The target is a WYL domain-containing protein from Bacillaceae, and the sequence considered here may represent a single domain of it.

Target sequence: MNRLLVSAFEEGFPVEIIYCNRDNKFSKRTILVKGINENYIKAFCMTKKQARIFKLESILAVARIRKTAS

The binding site spans several strands, part of a helix and the adjoining loops. Variants of an antibody Fv are ranked against it, with residues numbered sequentially along each chain.

Starting design: VH: QVQLVQSGAEVKKPGASVKVSCKASGYTFTNHEMNWVRQAPRQGLEWMGMIWVRIDDTRYAQKFKDRVTMTRDTSTSTVYMELSSLRSEDTAVYYCARPKGIRGKFTDEFYWGQGTLVTVSS VL: DIVMTQTPLSLSVTPGQPASISCRSSESVADSDGETFLYWYLHKPGQPPQLLIYLASNRFSGVPDRFSGSGSGTDFTLKISRVEAEDVGVYYCMQDFYFADTFGGGTKVEIK

Modelled complex:
């Protein structure tokens, strides 16, 4: 998981994450990773059109967004 | 090694247009947005707009939206800012700027071009 | 578009005296966890803007401890506890919470 987030940050590609917030509510978000450290990522959430700092431990899944063959 | 190299200084008359270039190197050009910011001698920094290079999508500050056009050429890794209907108050240094992206602390530093002086005089 | 309003427009300060600069945003620039996407820059003529404060209150590496940032919600303050000659320039707040980064109008600081 962390390796893909680091690659997304370094190469500038968006990812889809499943995130569990403080209230144990899940959300699916498309994000552009803007920064990363040991415990957190700074990202622009394309879904909400807002920045956010996400806890890494609360990111349950991450996937690179695949383009359909076109 | 990220470098943003801008075109040279220009002198223009009122009513003319200017097109400033910003050539990027040291990173994958299409993966980052580019901002344009200016500073006039007696004014602060003014964000003029930005271009999302990958999708060729732009957003302009309301003050400039009728006079500014931002474009890019992915084959030369170059963004352009064109400002039309120039007035004397458009005399400023024009900068391109790209966010650094950050490992570690979330400081929001930028790579800045060297600036392009545009002088509008009659 | 979010509007960032700075006050005052200019300060003339006796060396060694404090200075205080206010920034107000037209909308909150904090995420749902309270992290605040507010930054302070100093722009000296002939140089690129330099970062002073990130995420509202954190000093950037190498910035003297006489600089401090504070605030929450929509109201933010940069303080310089003792202004020095090298602090002359134009100070900007900036937000990157919303899509387009937005600077305040700037506060010129000069020495009396």
């Amino acid at each position: 998981m962390n390796r893909l987030l680091v690659s997304a940050f370094e190469e500038g590609f968006p990812v889809e994450i499943i995130y569990c917030n403080r209230d144990n509510k899940f959300s699916k978000r498309t994000i552009l990773v803007k920064g990363i450290n040991e415990n957190y990522i700074k990202a622009f959430c394309m879904t909400k059109k807002q920045a956010r700092i996400f806890k890494l431990e609360s990111i349950l899944a991450v996937a690179r967004i695949r383009k359909t063959a076109s | 090694q990220v470098q943003l190299v801008q075109s040279g200084a220009e002198v223009k008359k009122p009513g003319a247009s200017v097109k400033v270039s910003c050539k990027a190197s040291g990173y994958t050009f299409t993966n980052h947005e580019m901002n344009w910011v200016r500073q006039a001698p007696r004014q602060g920094l003014e964000w003029m707009g930005m271009i999302w290079v990958r999708i060729d999508d732009t957003r302009y500050a309301q003050k400039f939206k009728d006079r500014v056009t931002m474009t890019r050429d992915t084959s030369t890794s170059t963004v352009y800012m064109e400002l039309s209907s120039l007035r004397s108050e458009d005399t400023a240094v024009y900068y391109c700027a790209r966010p650094k992206g950050i490992r570690g602390k979330f400081t929001d530093e930028f790579y800045w071009g060297q600036g392009t002086l545009v002088t509008v005089s009659s | 578009d979010i509007v960032m309003t700075q006050t005052p427009l200019s300060l003339s300060v006796t060396p060694g005296q404090p200075a205080s600069i206010s920034c107000r945003s037209s909308e909150s620039v904090a995420d749902s966890d309270g992290e605040t996407f507010l930054y302070w820059y100093l722009h000296k003529p002939g140089q690129p803007p330099q970062l002073l404060i990130y995420l509202a209150s954190n000093r950037f590496s190498g910035v003297p401890d006489r600089f401090s940032g504070s605030g929450s919600g929509t109201d933010f303050t940069l303080k310089i506890s003792r202004v020095e000659a090298e602090d002359v320039g134009v100070y900007y707040c900036m937000q990157d919470f919303y899509f387009a980064d937005t600077f305040g109008g700037g506060t010129k600081v000069e020495i009396k």

The target's strands present basic Lys34, Lys42 and Arg52 among nonpolar Ile36, Phe44, Ala51 and Ile53, while its helix contributes Phe9, Glu10 and Glu11. Every structure and outcome below comes from computational prediction, and none from an experiment. Each trial modifies the current lead, initially the starting design, and is judged against it.

## Trial 1: heavy-chain Asp108

Heavy-chain p.Asp108Glu gives a better predicted binder and becomes the current lead. Both the old and the new side chain form a salt bridge from CDR-H3 to target Lys42. Glutamate's extra methylene may let the same charge reach the lysine with more comfortable geometry.

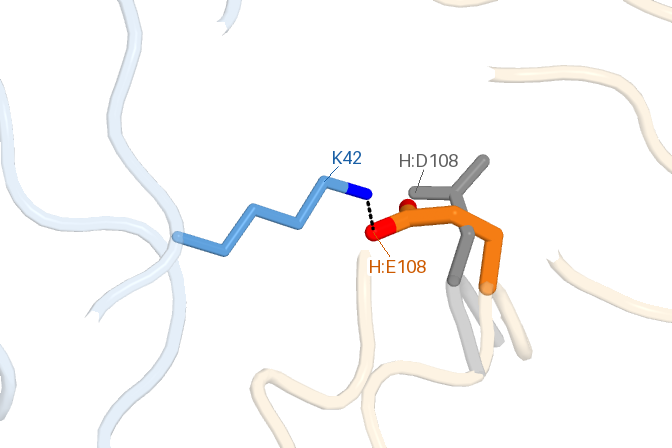
Heavy-chain p.Asp108Glu beside target Lys42, with the old side chain gray, the new one orange and the target blue. These views use one predicted model apiece and draw its polar contacts as dashes; the text goes by what most predictions agree on, which may be fewer bonds.

## Trial 2: light-chain Asp31 and Asp33

Together, light-chain p.Asp31Tyr and p.Asp33Gly cause a large predicted loss and are discarded. Tyr31 still lies against target Arg52 but lacks the aspartate's hydrogen bond to the target Ile53 backbone. Gly33 gives up the salt bridges to target Arg22 and Arg52. This basic patch appears to suit acidic CDR-L1 residues, although the trial cannot apportion the loss.

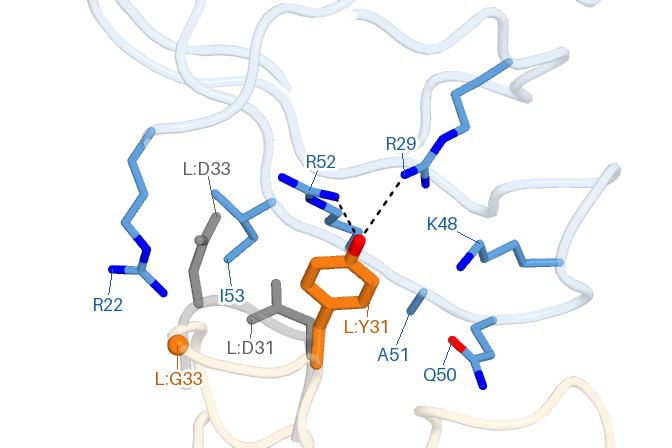
Light-chain p.Asp31Tyr and p.Asp33Gly near target Arg22, Arg52 and Ile53.

## Trial 3: heavy-chain Gly101 and Arg103

The variant with heavy-chain p.Gly101Trp and p.Arg103Tyr is a poorer predicted binder and is not kept. Gly101 only grazes target Phe9 and Lys34, whereas tryptophan rests against Phe9 and Glu10. Tyr103 contacts target Phe9 and Ile36, and replaces the arginine's salt bridge to target Glu10 with a hydrogen bond. Light-chain Ser32 also gains a hydrogen bond to target Arg22. Accommodating both rings beside the helix may cost more than the new contacts return.

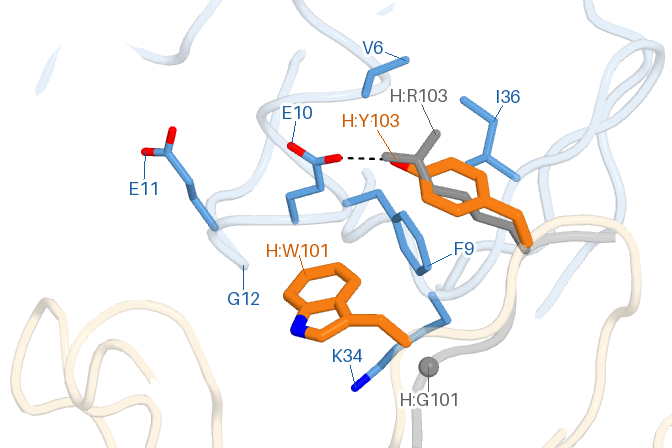
Heavy-chain p.Gly101Trp and p.Arg103Tyr with target Phe9, Glu10, Lys34 and Ile36.

## Trial 4: heavy-chain Phe106 and light-chain Asp31

Combining heavy-chain p.Phe106Glu with light-chain p.Asp31Lys yields a far poorer predicted binder, so the current lead stands. In that lead, Phe106 nestles among target Gly35, Ile36, Tyr40, Ile41, Lys42 and Ile53. The variant cannot be placed reliably on the target, leaving its contacts unknown. Plausibly, glutamate brings a charge into a largely nonpolar seat, while lysine faces repulsion from target Arg52.

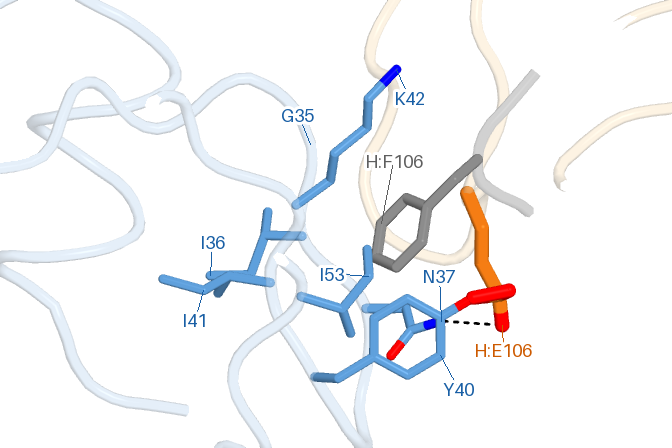
Heavy-chain p.Phe106Glu with target Ile36, Tyr40, Ile41, Lys42 and Ile53.

## Trial 5: heavy-chain Gly101 and light-chain Asp96

Heavy-chain p.Gly101Trp with light-chain p.Asp96Gln produces a large predicted loss, and neither is retained. The prediction settles on no trustworthy arrangement of the complex. Neutral glutamine cannot reproduce the salt bridge from Asp96 to target Lys42, and tryptophan adds bulk near target Phe9. Either change, or both, could be responsible.

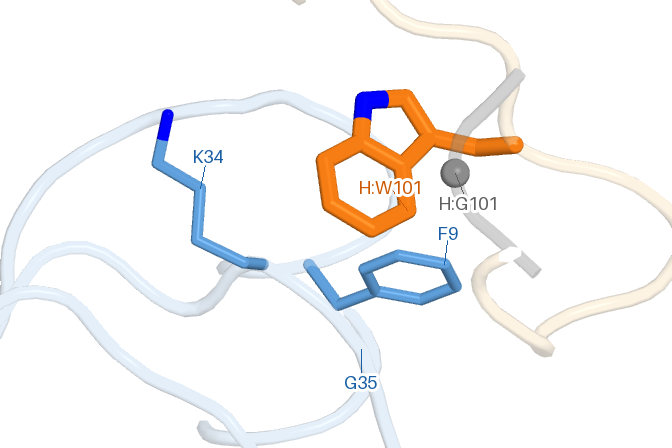
Heavy-chain p.Gly101Trp with target Phe9, Lys34 and Gly35.

## Trial 6: heavy-chain Ile55 and Glu108

Heavy-chain p.Ile55Asp and p.Glu108Tyr make a poorer predicted binder, which is set aside. Position 55 has no consistent target contact before or after. Tyr108 loses the salt bridge to target Lys42 and finds no replacement, while heavy-chain contacts around target Glu10 and Glu11 rearrange. The lost charge, the bulk of tyrosine and the new aspartate may each contribute.

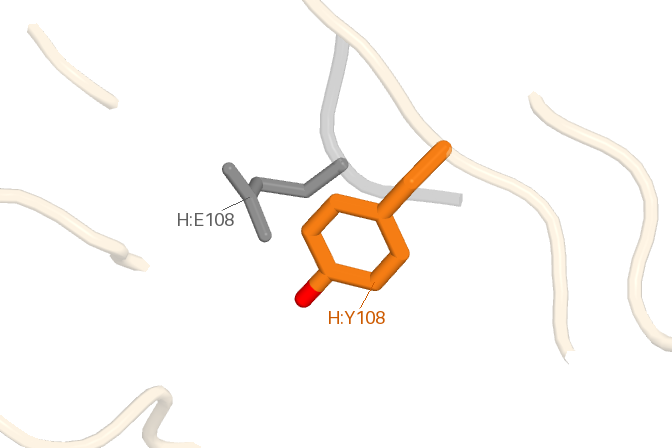
Heavy-chain p.Glu108Tyr, with the old binder superimposed on the new pose and no target residue close enough to draw.

## Trial 7: light-chain Asp31

On its own, light-chain p.Asp31Ser is a predicted loss, so aspartate stays. Asp31 lies against target Arg52 and hydrogen-bonds to the Ile53 backbone, whereas serine merely brushes target Ala51. This single mutation shows that the position matters, probably because a carboxylate offers both the reach to meet the backbone and a charge suited to the neighbouring arginine.

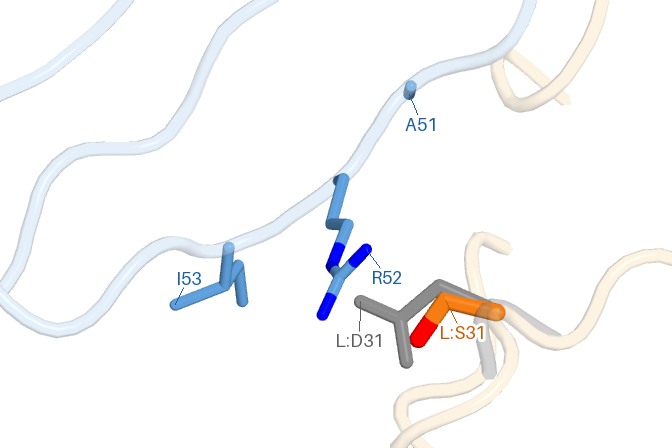
Light-chain p.Asp31Ser beside target Ala51, Arg52 and Ile53.

## Trial 8: light-chain Glu35

Light-chain p.Glu35His brings a predicted gain and is carried forward. Both residues lie against target Ile53, so the contacts alone do not explain the difference. The glutamate has no salt bridge to the target, and a mostly neutral ring may be a better neighbour for isoleucine.

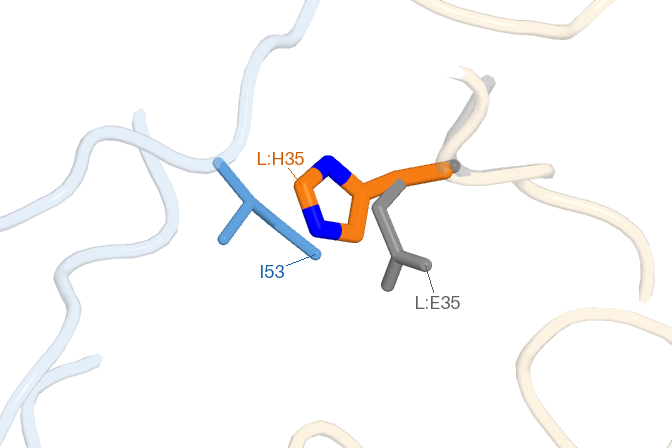
Light-chain p.Glu35His beside target Ile53.

## Trial 9: heavy-chain Arg103 and light-chain Phe99

With heavy-chain p.Arg103Tyr and light-chain p.Phe99Ala, the design is a better predicted binder and becomes the current lead. Tyr103 preserves contact with target Phe9 and Ile36 without the salt bridge to Glu10. Ala99 still reaches target Phe44, and heavy-chain Ile55 now meets target Pro14. Neither mutation can be credited alone, but the result suggests that the loss in trial 3 involves heavy-chain Trp101 or its pairing with tyrosine.

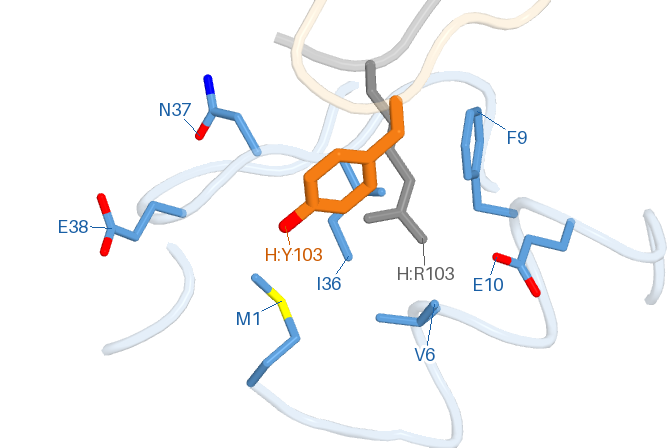
Heavy-chain p.Arg103Tyr among target Phe9, Glu10, Ile36 and Asn37.

## Trial 10: heavy-chain Gly101 and light-chain Tyr98

Heavy-chain p.Gly101Lys and light-chain p.Tyr98Gly give a predicted gain, and both enter the current lead. Where glycine hardly reaches target Phe9, Lys101 lies against it and hydrogen-bonds to the backbone of target Phe9 and Glu10. Gly98 surrenders the tyrosine's contact with target Gln50 and only skims Phe44 and Lys49.

Elsewhere, heavy-chain Trp52 and Arg54 gain contact with target Gly12, while heavy-chain Tyr103 leaves target Phe9 and light-chain Ala99 leaves target Phe44. A flexible amine may suit the helix's backbone carbonyls, though removing the light-chain ring could also help.

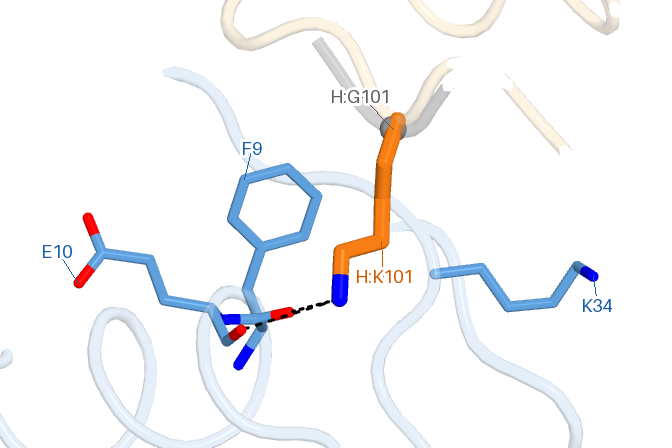
Heavy-chain p.Gly101Lys with target Phe9, Glu10 and Lys34.

## Trial 11: heavy-chain Glu108 and light-chain Phe97

Heavy-chain p.Glu108Ser with light-chain p.Phe97Tyr leaves predicted binding about the same, and the pair is not adopted. Serine loses the salt bridge to target Lys42. Tyr97 keeps the packing against target Gln50 and Ala51 and the backbone hydrogen bond to Ala51, adding a hydrogen bond to Gln50. Heavy-chain Arg59 also approaches the like-charged target Lys34. The effects may cancel, or the salt bridge may matter little in this background.

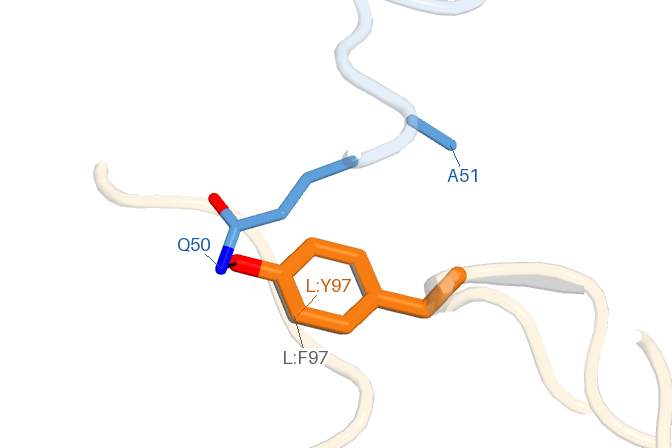
Light-chain p.Phe97Tyr beside target Gln50 and Ala51.

## Trial 12: heavy-chain Arg54

Heavy-chain p.Arg54Gly makes no clear predicted difference, so arginine remains. Glycine loses the hydrogen bond to the target Glu11 backbone and the packing along Glu11, Gly12 and Phe13. Heavy-chain Trp52 also releases target Gly12. New contacts from heavy-chain Tyr103 to target Phe9 and Glu10 may compensate.

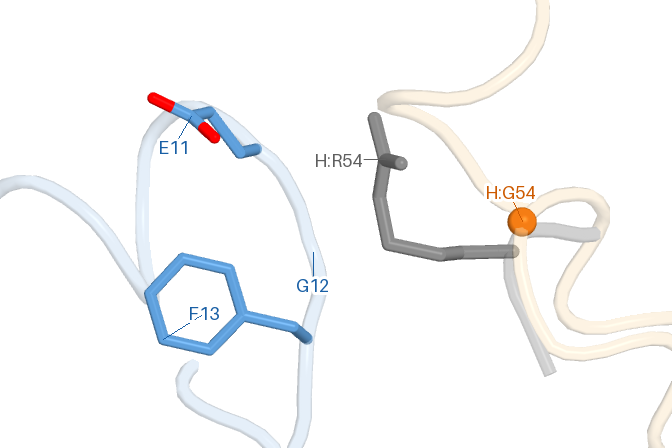
Heavy-chain p.Arg54Gly with target Glu11, Gly12 and Phe13.

## Trial 13: heavy-chain Arg54 and light-chain Phe97

Pairing heavy-chain p.Arg54Ala with light-chain p.Phe97Asp results in a far poorer predicted binder, which is dropped. Ala54 retains only marginal contact with target Glu11 and Gly12, and heavy-chain Trp52 trades target Gly12 and Lys34 for Phe44. Asp97 keeps the backbone hydrogen bond to target Ala51 but loses the ring's packing against Gln50 and Ala51. Since glycine is tolerated at position 54, the aspartate is the likelier cause, although it is not tested alone.

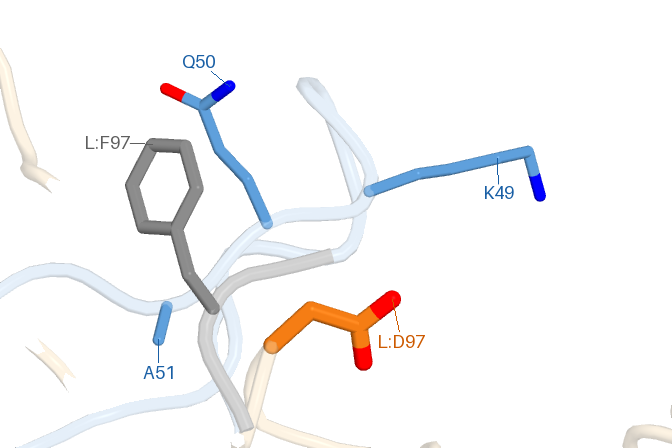
Light-chain p.Phe97Asp beside target Lys49, Gln50 and Ala51.

## Trial 14: heavy-chain Trp52 and Asp57

After heavy-chain p.Trp52Arg and p.Asp57Leu, predicted binding is essentially unchanged and the current lead stands. The new arginine preserves tryptophan's contacts with target Gly12 and Leu32, including the hydrogen bond, but not with Lys34. Position 57 stays peripheral, near target Met46. Target Lys34 switches its salt bridge from heavy-chain Glu33 to light-chain Asp96, possibly an even exchange.

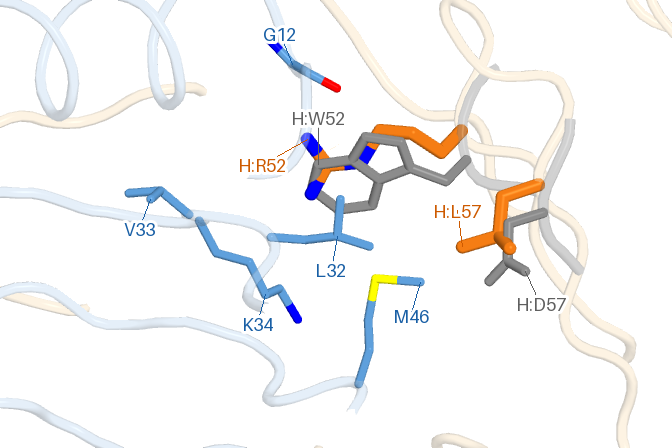
Heavy-chain p.Trp52Arg and p.Asp57Leu with target Gly12, Leu32, Lys34 and Met46.

## Trial 15: light-chain Phe37

Light-chain p.Phe37Arg leads to a predicted loss and is rejected. Phenylalanine spans target Lys42, Ala51, Arg52 and Ile53, whereas arginine contacts only Lys42, placing like charges together. Target Lys42 also loses its hydrogen bond to light-chain Tyr39 and its salt bridge to light-chain Asp96. The mutation thus appears both to remove packing and to disturb the lysine's polar partners.

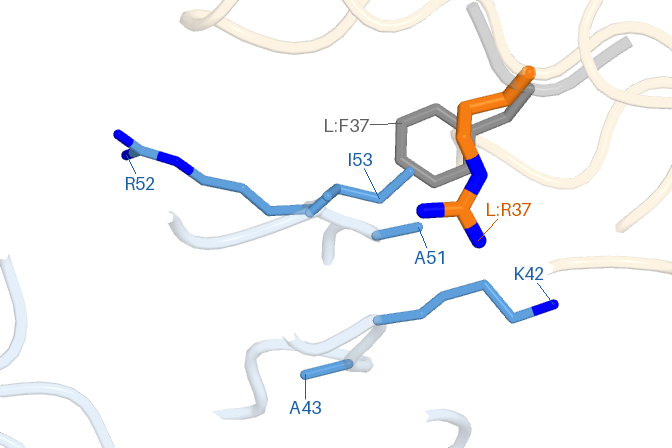
Light-chain p.Phe37Arg among target Lys42, Ala51, Arg52 and Ile53.

## Trial 16: heavy-chain Tyr103

Heavy-chain p.Tyr103Val is predicted to be roughly neutral and is not carried forward. Tyrosine lies against target Met1, Ile36 and Asn37, while valine meets target Phe9 instead. The position seems able to use either neighbouring surface and does not require a ring.

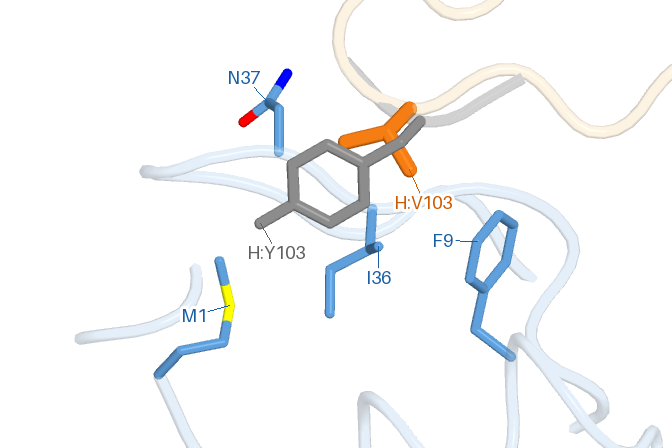
Heavy-chain p.Tyr103Val with target Met1, Phe9, Ile36 and Asn37.

## Trial 17: heavy-chain Ile102 and light-chain Tyr39

Heavy-chain p.Ile102Val and light-chain p.Tyr39Phe give a comparable predicted binder, leaving the current lead in place. Either residue at position 102 makes only glancing contact with target Phe9. Phe39 lacks the hydroxyl that hydrogen-bonds to target Lys42, a bond that may be dispensable while the lysine keeps its acidic partners.

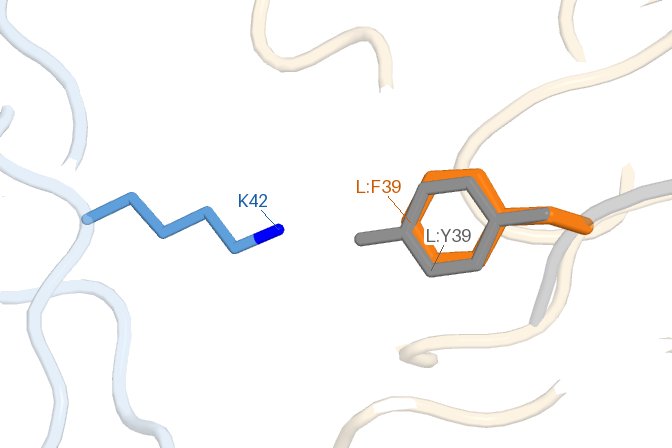
Light-chain p.Tyr39Phe beside target Lys42.

## The highest-ranked design and the target's preferences

The best design overall is the variant from trial 10, a far better predicted binder than the start. It carries heavy-chain p.Gly101Lys, p.Arg103Tyr and p.Asp108Glu with light-chain p.Glu35His, p.Tyr98Gly and p.Phe99Ala, and its interface is modelled with confidence.

Final design: VH: QVQLVQSGAEVKKPGASVKVSCKASGYTFTNHEMNWVRQAPRQGLEWMGMIWVRIDDTRYAQKFKDRVTMTRDTSTSTVYMELSSLRSEDTAVYYCARPKKIYGKFTEEFYWGQGTLVTVSS VL: DIVMTQTPLSLSVTPGQPASISCRSSESVADSDGHTFLYWYLHKPGQPPQLLIYLASNRFSGVPDRFSGSGSGTDFTLKISRVEAEDVGVYYCMQDFGAADTFGGGTKVEIK

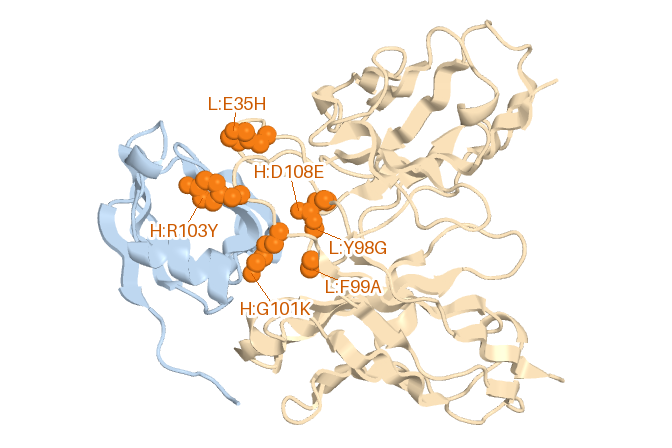
The whole final complex, with the target pale blue, the binder pale orange and side chains that differ from the start as orange spheres.

The predictions favor aromatic packing on the target's strands, bordered by acids that meet its basic residues. Single mutations support light-chain Phe37, which spans target Lys42 and Ile53, and light-chain Asp31 beside target Arg52. Paired mutations point less directly to rings at heavy-chain 106 and light-chain 97, and to aspartates at light-chain 33 and 96. Histidine is preferred to glutamate at light-chain 35. Glutamate is preferred to aspartate at heavy-chain 108, although serine there is tolerated alongside light-chain Tyr97.

Near the helix, the predictions favor heavy-chain Lys101 and Tyr103, introduced together with small residues at light-chain 98 and 99, respectively. Heavy-chain positions 52, 54 and 103 allow some variety, and the hydroxyl of light-chain Tyr39 appears optional. The changes to avoid, on this computed evidence, are charged residues in place of the rings at heavy-chain 106 and light-chain 37 and 97, removal of the aspartates at light-chain 31, 33 and 96, and probably tryptophan at heavy-chain 101, which appears only in poorer predicted binders.